# Mutations at the interface of a nanobody and a DUF86 domain-containing protein

A loop phenylalanine stands out on the target, a DUF86 domain-containing protein. In the starting design, the nanobody's framework, CDR2 and CDR3 all converge on this one residue.

Target sequence: MSKRSDKLLLEDILEAIESILEYTNDITVEEFFTNKKTKDAVVRNFEIIGEAANKLSRELKENNRQVDWQGIIGFRNVIVHDYFGVDYEVVWNIKNNHLPKLKEEIGRLINKY

Starting nanobody: EVQLVESGGGLVQPGGSLRLSCAASGRYFSSYSMGWFRQAPGKGRELVASISGRYGITYYPDSVEGRFTISRDNAKRMVYLQMNSLRAEDTAVYYCAAKKYIPWGKGTVYWGQGTQVTVSS

In silico complex, binder last:
């Protein structure tokens, strides 16, 4: 709601991103698939990201359309309600191919405040 | 857009086995997650097995785990469902499905026409 509230939410998002990257640092995709605790922790942090992004002000999101806010917010539901079961390959692909870009953008937004 | 054609359904006795096949058309088969679903009369469509694209990660609900095995051959663009220890409650139309990956979002799901499996003595 307020700009102060948005900054705290952005910091929550950044912290969750950093947790995912830390938990998956220096492991192979095969190690990820076989480690239930790591998989659950990664999925939990994507849920935190989506919840925090949902609470961000409409103004912030509309002014920063370079971030796929709707995709990020909806990703929790994609993970937990997949007809095909939880698809950890998709989770891994998002972590490798899209999460670093999101981290960069969130950091820029935090620095604006 | 992908087209899916199932085959291998039929009539089988309880305790018997069947192998379903699904032939996929189109490019990029190896990047699609594939699944087998079934629908009994008056019931909703339910997942019975899935297999991810590149890494071949499988999932089975409890009702079929240990009895059904999904596999894929990316070179031939085929998906298989080996069904063992069949029971009357496995009677359903079985559908092959493909899910196209979309970053952050739900993928588009493509469905085959279905193949009937009937388990009866």

The phenylalanine is target F84, and its loop also carries Y83 and the acidic D82 and D87. On nearby helices, target F33 and E89 meet CDR2, while a largely hydrophobic surface receives binder W104. Numbering is sequential along each chain and follows no antibody convention. All structures and effects on binding described here are computed predictions, not laboratory measurements. Each step mutates the running best, initially the starting nanobody.

## Step 1: S50F

S50F, in CDR2, is expected to hurt binding. The serine lies against target F84 and hydrogen-bonds to its backbone, whereas the mutant cannot be placed reliably on the target. Phenylalanine lacks the hydroxyl and may crowd the loop.

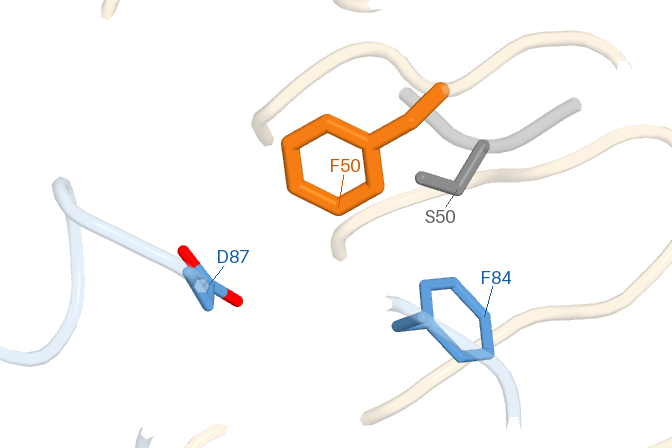
S50F near target F84 and D87, with the old side chain gray, the new one orange and target residues blue. Throughout, dashed lines are the polar contacts of just the one model drawn; the text goes by what most predictions agree on, which may be fewer bonds.

## Step 2: G53A

G53A leaves predicted affinity essentially unchanged and is not kept. This CDR2 glycine only grazes target E89. Alanine forms a backbone hydrogen bond to it, without evident benefit.

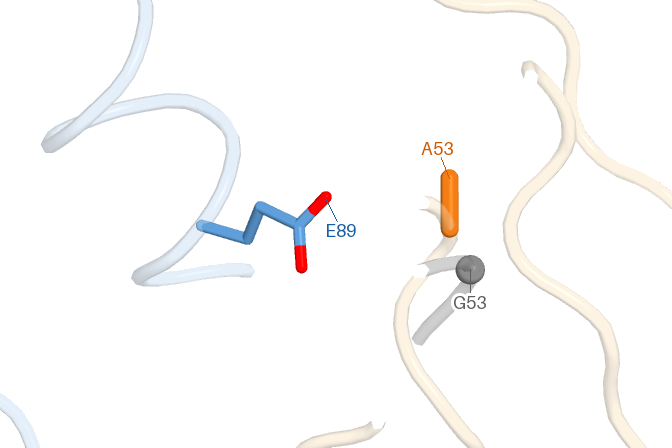
G53A beside target E89.

## Step 3: I57T

I57T is predicted to destabilize the complex severely. The CDR2 isoleucine rests on target F33, and with threonine no dependable binding mode emerges. A smaller, more polar side chain probably covers the aromatic ring poorly.

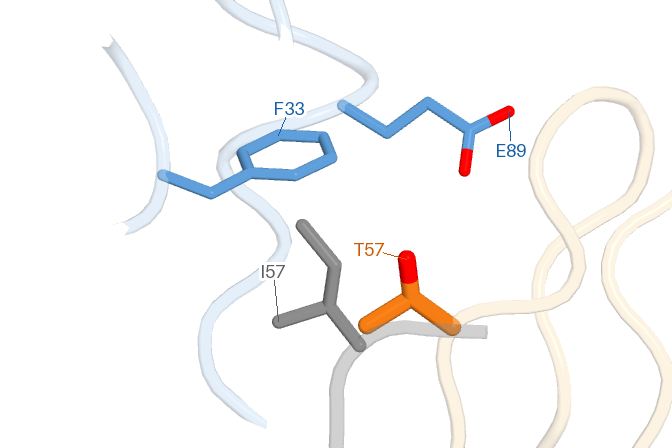
I57T with target F33 and E89.

## Step 4: G105K

Predicted affinity decreases with G105K. The CDR3 glycine makes marginal contact with target V78, and the mutant's placement is uncertain. The loop may need glycine's small size or backbone freedom beside binder W104.

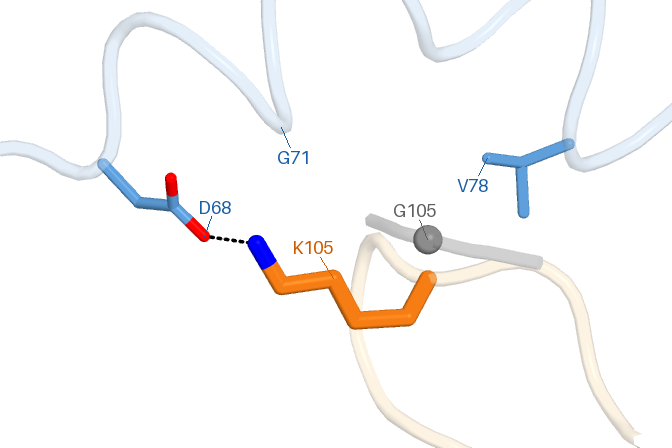
G105K near target D68, G71 and V78.

## Step 5: R54S

R54S is about level with the running best and is set aside. Serine preserves this CDR2 position's backbone hydrogen bond to target E89 and adds one through its side chain. The new bond may merely repay the cost of displacing water.

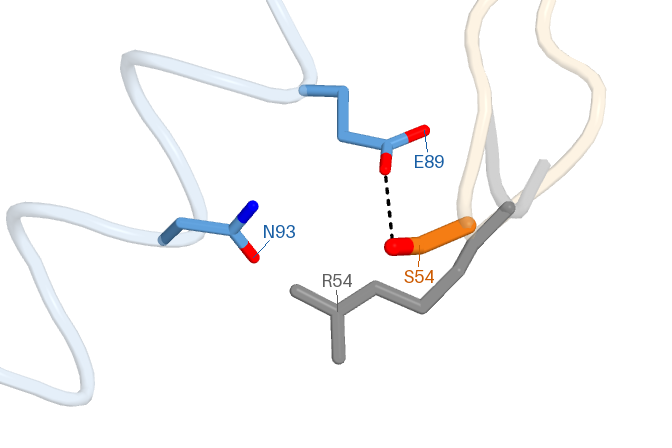
R54S with target E89 and N93.

## Step 6: K99R/P103G/V109D

K99R/P103G/V109D, all in CDR3, is predicted to stabilize the complex and becomes the running best. Arginine retains lysine's salt bridge to target D82 and its contact with F84. Glycine gives up proline's packing against target H98, only brushing it and I94. Aspartate trades valine's contact with target F84 for a hydrogen bond to Y83.

Elsewhere, binder Y101 gains contact with target V78 and D87, and binder K106 forms a salt bridge with D82, while binder S50 stops packing against F84. Better polar pairing with the target loop may explain the gain, but no single mutation can be credited.

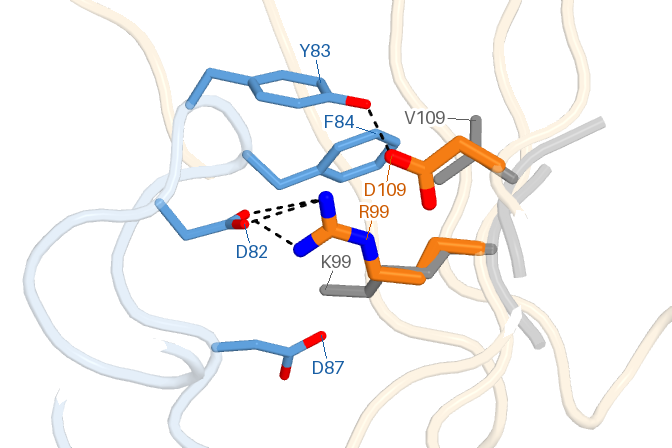
K99R and V109D with target D82, Y83, F84 and D87.

## Step 7: Y55S/A98G/W104Y

Y55S/A98G/W104Y is far inferior by the score. Beforehand, binder Y55 lies against target V29, F33 and E89, and binder A98 skims F84. Binder W104 nestles among target F46, D68, G71, I72, F75, I94, H98 and L102. The mutant has no trustworthy modelled arrangement. Shrinking both aromatic residues plausibly sacrifices much buried surface, although the mutations' effects cannot be separated.

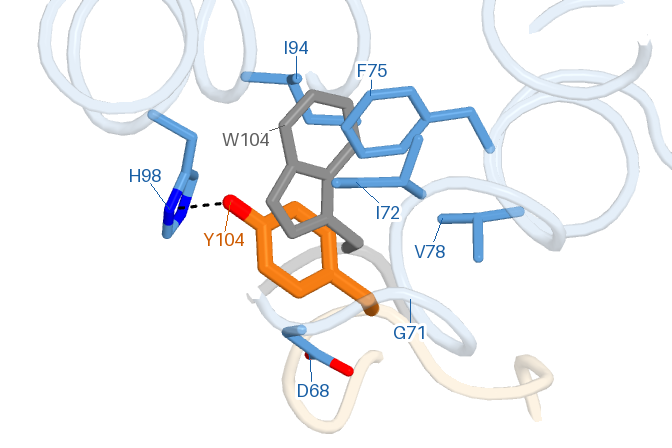
W104Y among target D68, G71, I72, F75, V78, I94 and H98.

## Step 8: K106Y

Predicted affinity increases with K106Y, which is carried forward. The CDR3 lysine's salt bridge to target D82 gives way to a hydrogen bond, and the tyrosine settles against V78 and D82. It seems suited to this boundary between nonpolar and acidic surface, offering a ring to one and a hydroxyl to the other.

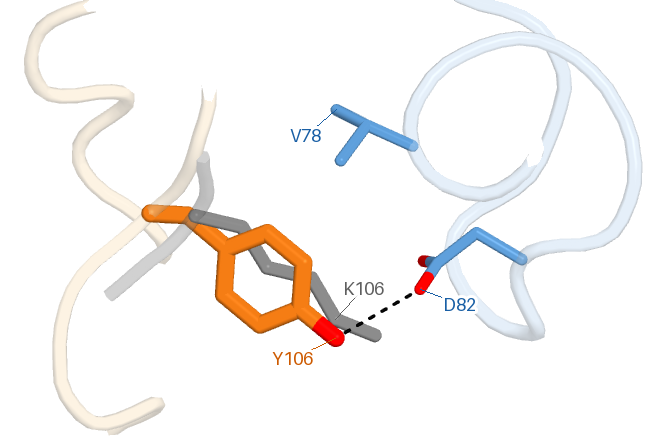
K106Y with target V78 and D82.

## Step 9: G53A

G53A, now made alongside the altered CDR3, is expected to help and joins the running best. Glycine and alanine both make only slight contact with target E89, so the contacts do not explain the gain. Alanine might restrain CDR2, but its neutrality in step 2 suggests that any benefit depends on the surrounding sequence.

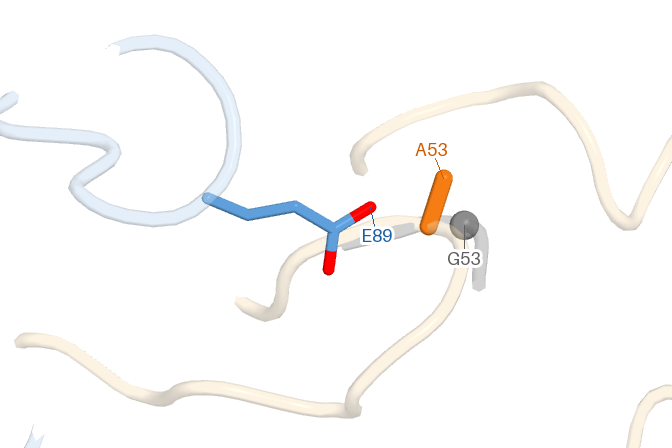
G53A next to target E89.

## Step 10: S52T

With S52T, predicted affinity decreases sharply. Both residues touch target E89 and hydrogen-bond to it, leaving no obvious cause. Threonine's extra methyl group may be hard to accommodate in this part of CDR2.

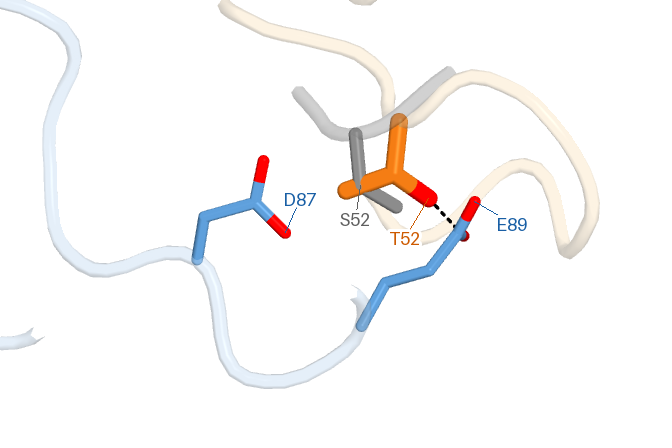
S52T with target D87 and E89.

## Step 11: G103L

G103L is expected to hurt considerably. Leucine presses against target H98, which glycine hardly reaches, but binder Y101 loses contact with target V78 and binder Y106 loses its hydrogen bond to D82. The added bulk may shift CDR3 at its neighbours' expense.

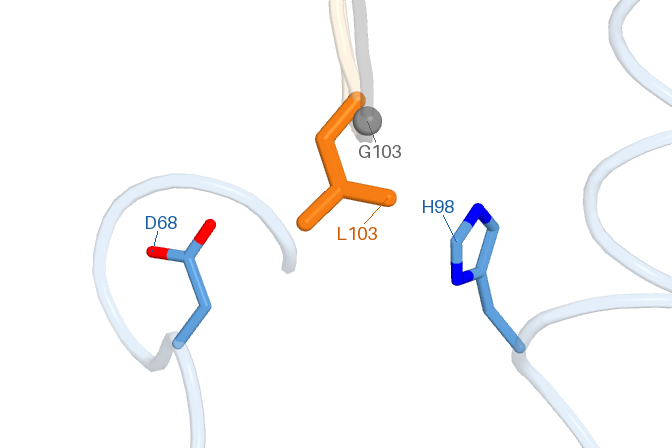
G103L near target D68 and H98.

## Step 12: S33A

S33A, in CDR1, is inferior by the score. Removing the hydroxyl abolishes a hydrogen bond to target D87 and leaves only glancing contact with it and F84. Binder R99 gains a hydrogen bond to target Y83, apparently too little to compensate.

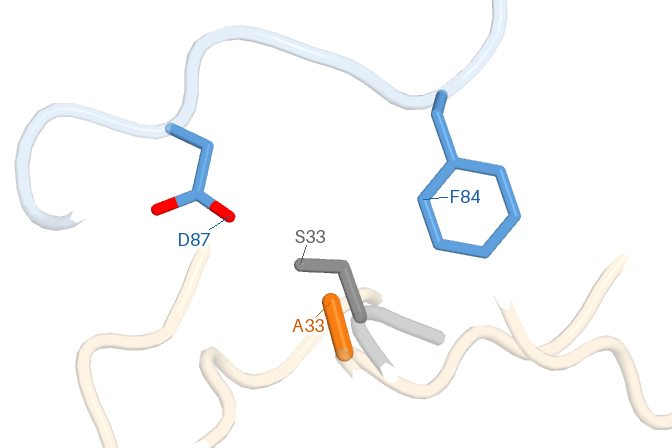
S33A with target F84 and D87.

## Step 13: R99H

R99H is predicted to destabilize the complex greatly. Arginine pairs with target D82 and leans on F84, whereas histidine holds no persistent contact, probably because it is shorter and mostly uncharged. Binder D109 and W111 also lose their interactions with target Y83, although binder Y101 gains a hydrogen bond to D87.

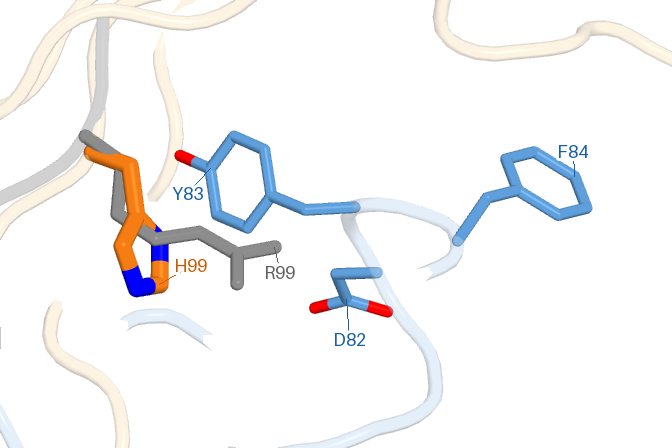
R99H with target D82, Y83 and F84.

## Step 14: D109F

A large decrease in predicted affinity follows D109F. The hydrogen bond to target Y83 is replaced by packing against F84. Meanwhile, binder A97 parts from target F84, and binder Y101 from target V78 and D87. The new ring may compete for space that is already well used.

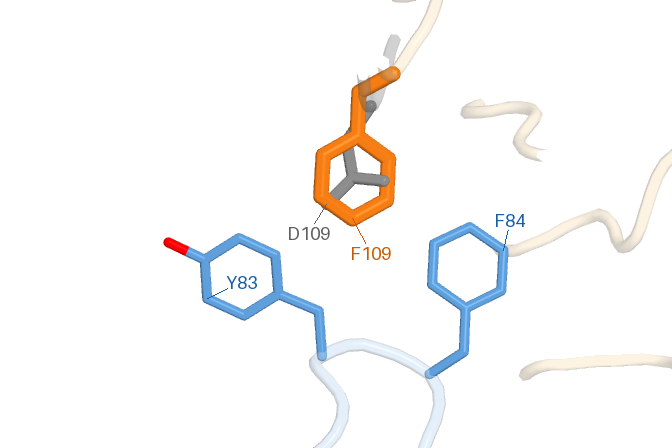
D109F beside target Y83 and F84.

## Step 15: G35S/A98L/Y101G

G35S/A98L/Y101G is expected to hurt badly. Binder position 35, in CDR1, stays at the fringe of target F84, while leucine at 98 loses alanine's faint contact there. Glycine at 101 forfeits tyrosine's packing against target V78, D87 and V90, and binder Y106 no longer hydrogen-bonds to D82.

Binder W104, Y106 and D109 do gain contacts with target L99, V90 and F84, respectively. The missing tyrosine is a plausible cause of the decline, but added bulk at 35 or 98 could also be responsible.

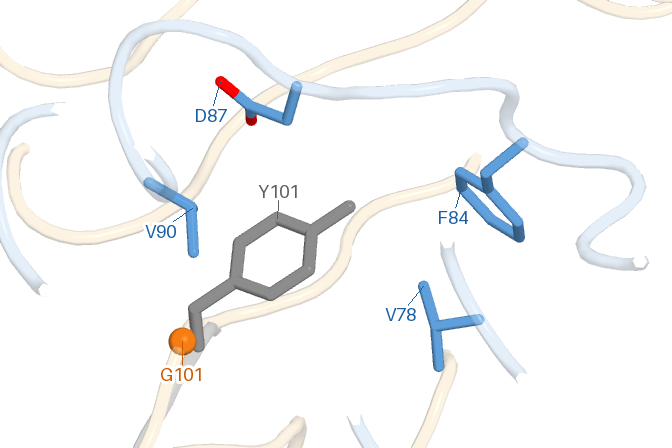
Y101G with target V78, F84, D87 and V90.

## Step 16: I57T

I57T, repeated on the current running best, is inferior by the score, though less markedly than in step 3. Threonine scarcely reaches target F33, supporting the inference that isoleucine's nonpolar bulk matters here.

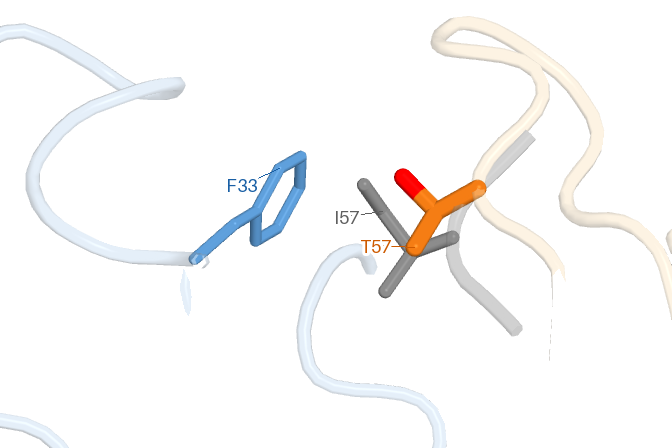
I57T beside target F33.

## Step 17: A98I

A98I is predicted to destabilize the complex strongly. Alanine's light touch on target F84 disappears, as do the contact of binder Y101 with V78 and the hydrogen bond from binder Y106 to D82. A large residue here may distort CDR3, which would also fit the result with leucine in step 15.

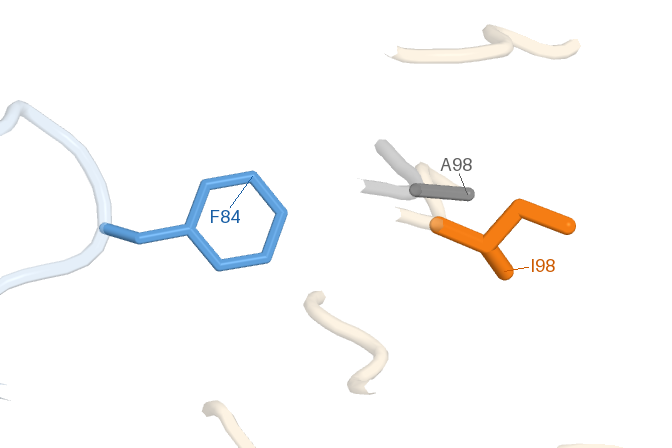
A98I near target F84.

## G53A/K99R/P103G/K106Y/V109D and the target's preferences

The best design overall combines the mutations of steps 6, 8 and 9. It is far superior to the starting nanobody by the score, and its interface is predicted with moderate confidence.

Final nanobody: EVQLVESGGGLVQPGGSLRLSCAASGRYFSSYSMGWFRQAPGKGRELVASISARYGITYYPDSVEGRFTISRDNAKRMVYLQMNSLRAEDTAVYYCAARKYIGWGYGTDYWGQGTQVTVSS

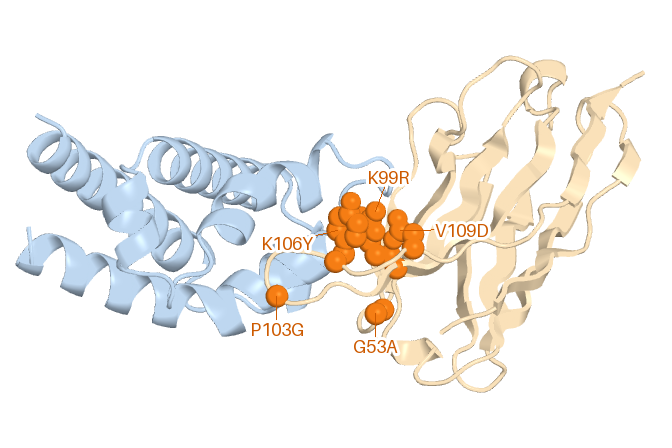
The final complex, with the target pale blue, the binder pale orange and side chains that differ from the start as orange spheres.

Along the target's acidic loop, the predictions favor well-matched polar partners: a hydroxyl at binder 33 for D87, a long cationic side chain at 99 for D82, and tyrosine at 106 to span V78 and D82. At binder 109, aspartate bonded to target Y83 is preferred to phenylalanine. Binder F37, A97 and W111 supply packing around target Y83 and F84.

On the helices, the predictions favor nonpolar bulk at binder 57 against target F33, with serine at 52 and, in the final context, alanine at 53 beside target E89. Binder Y55, Y101 and especially W104 provide broad aromatic contact and appear worth retaining, although each is changed only in combination.

The changes to avoid are those that remove these interactions or add bulk at binder 50, 52, 98 or 105, along with leucine at 103. In these models, a larger side chain that gains a contact of its own can cost its neighbours theirs.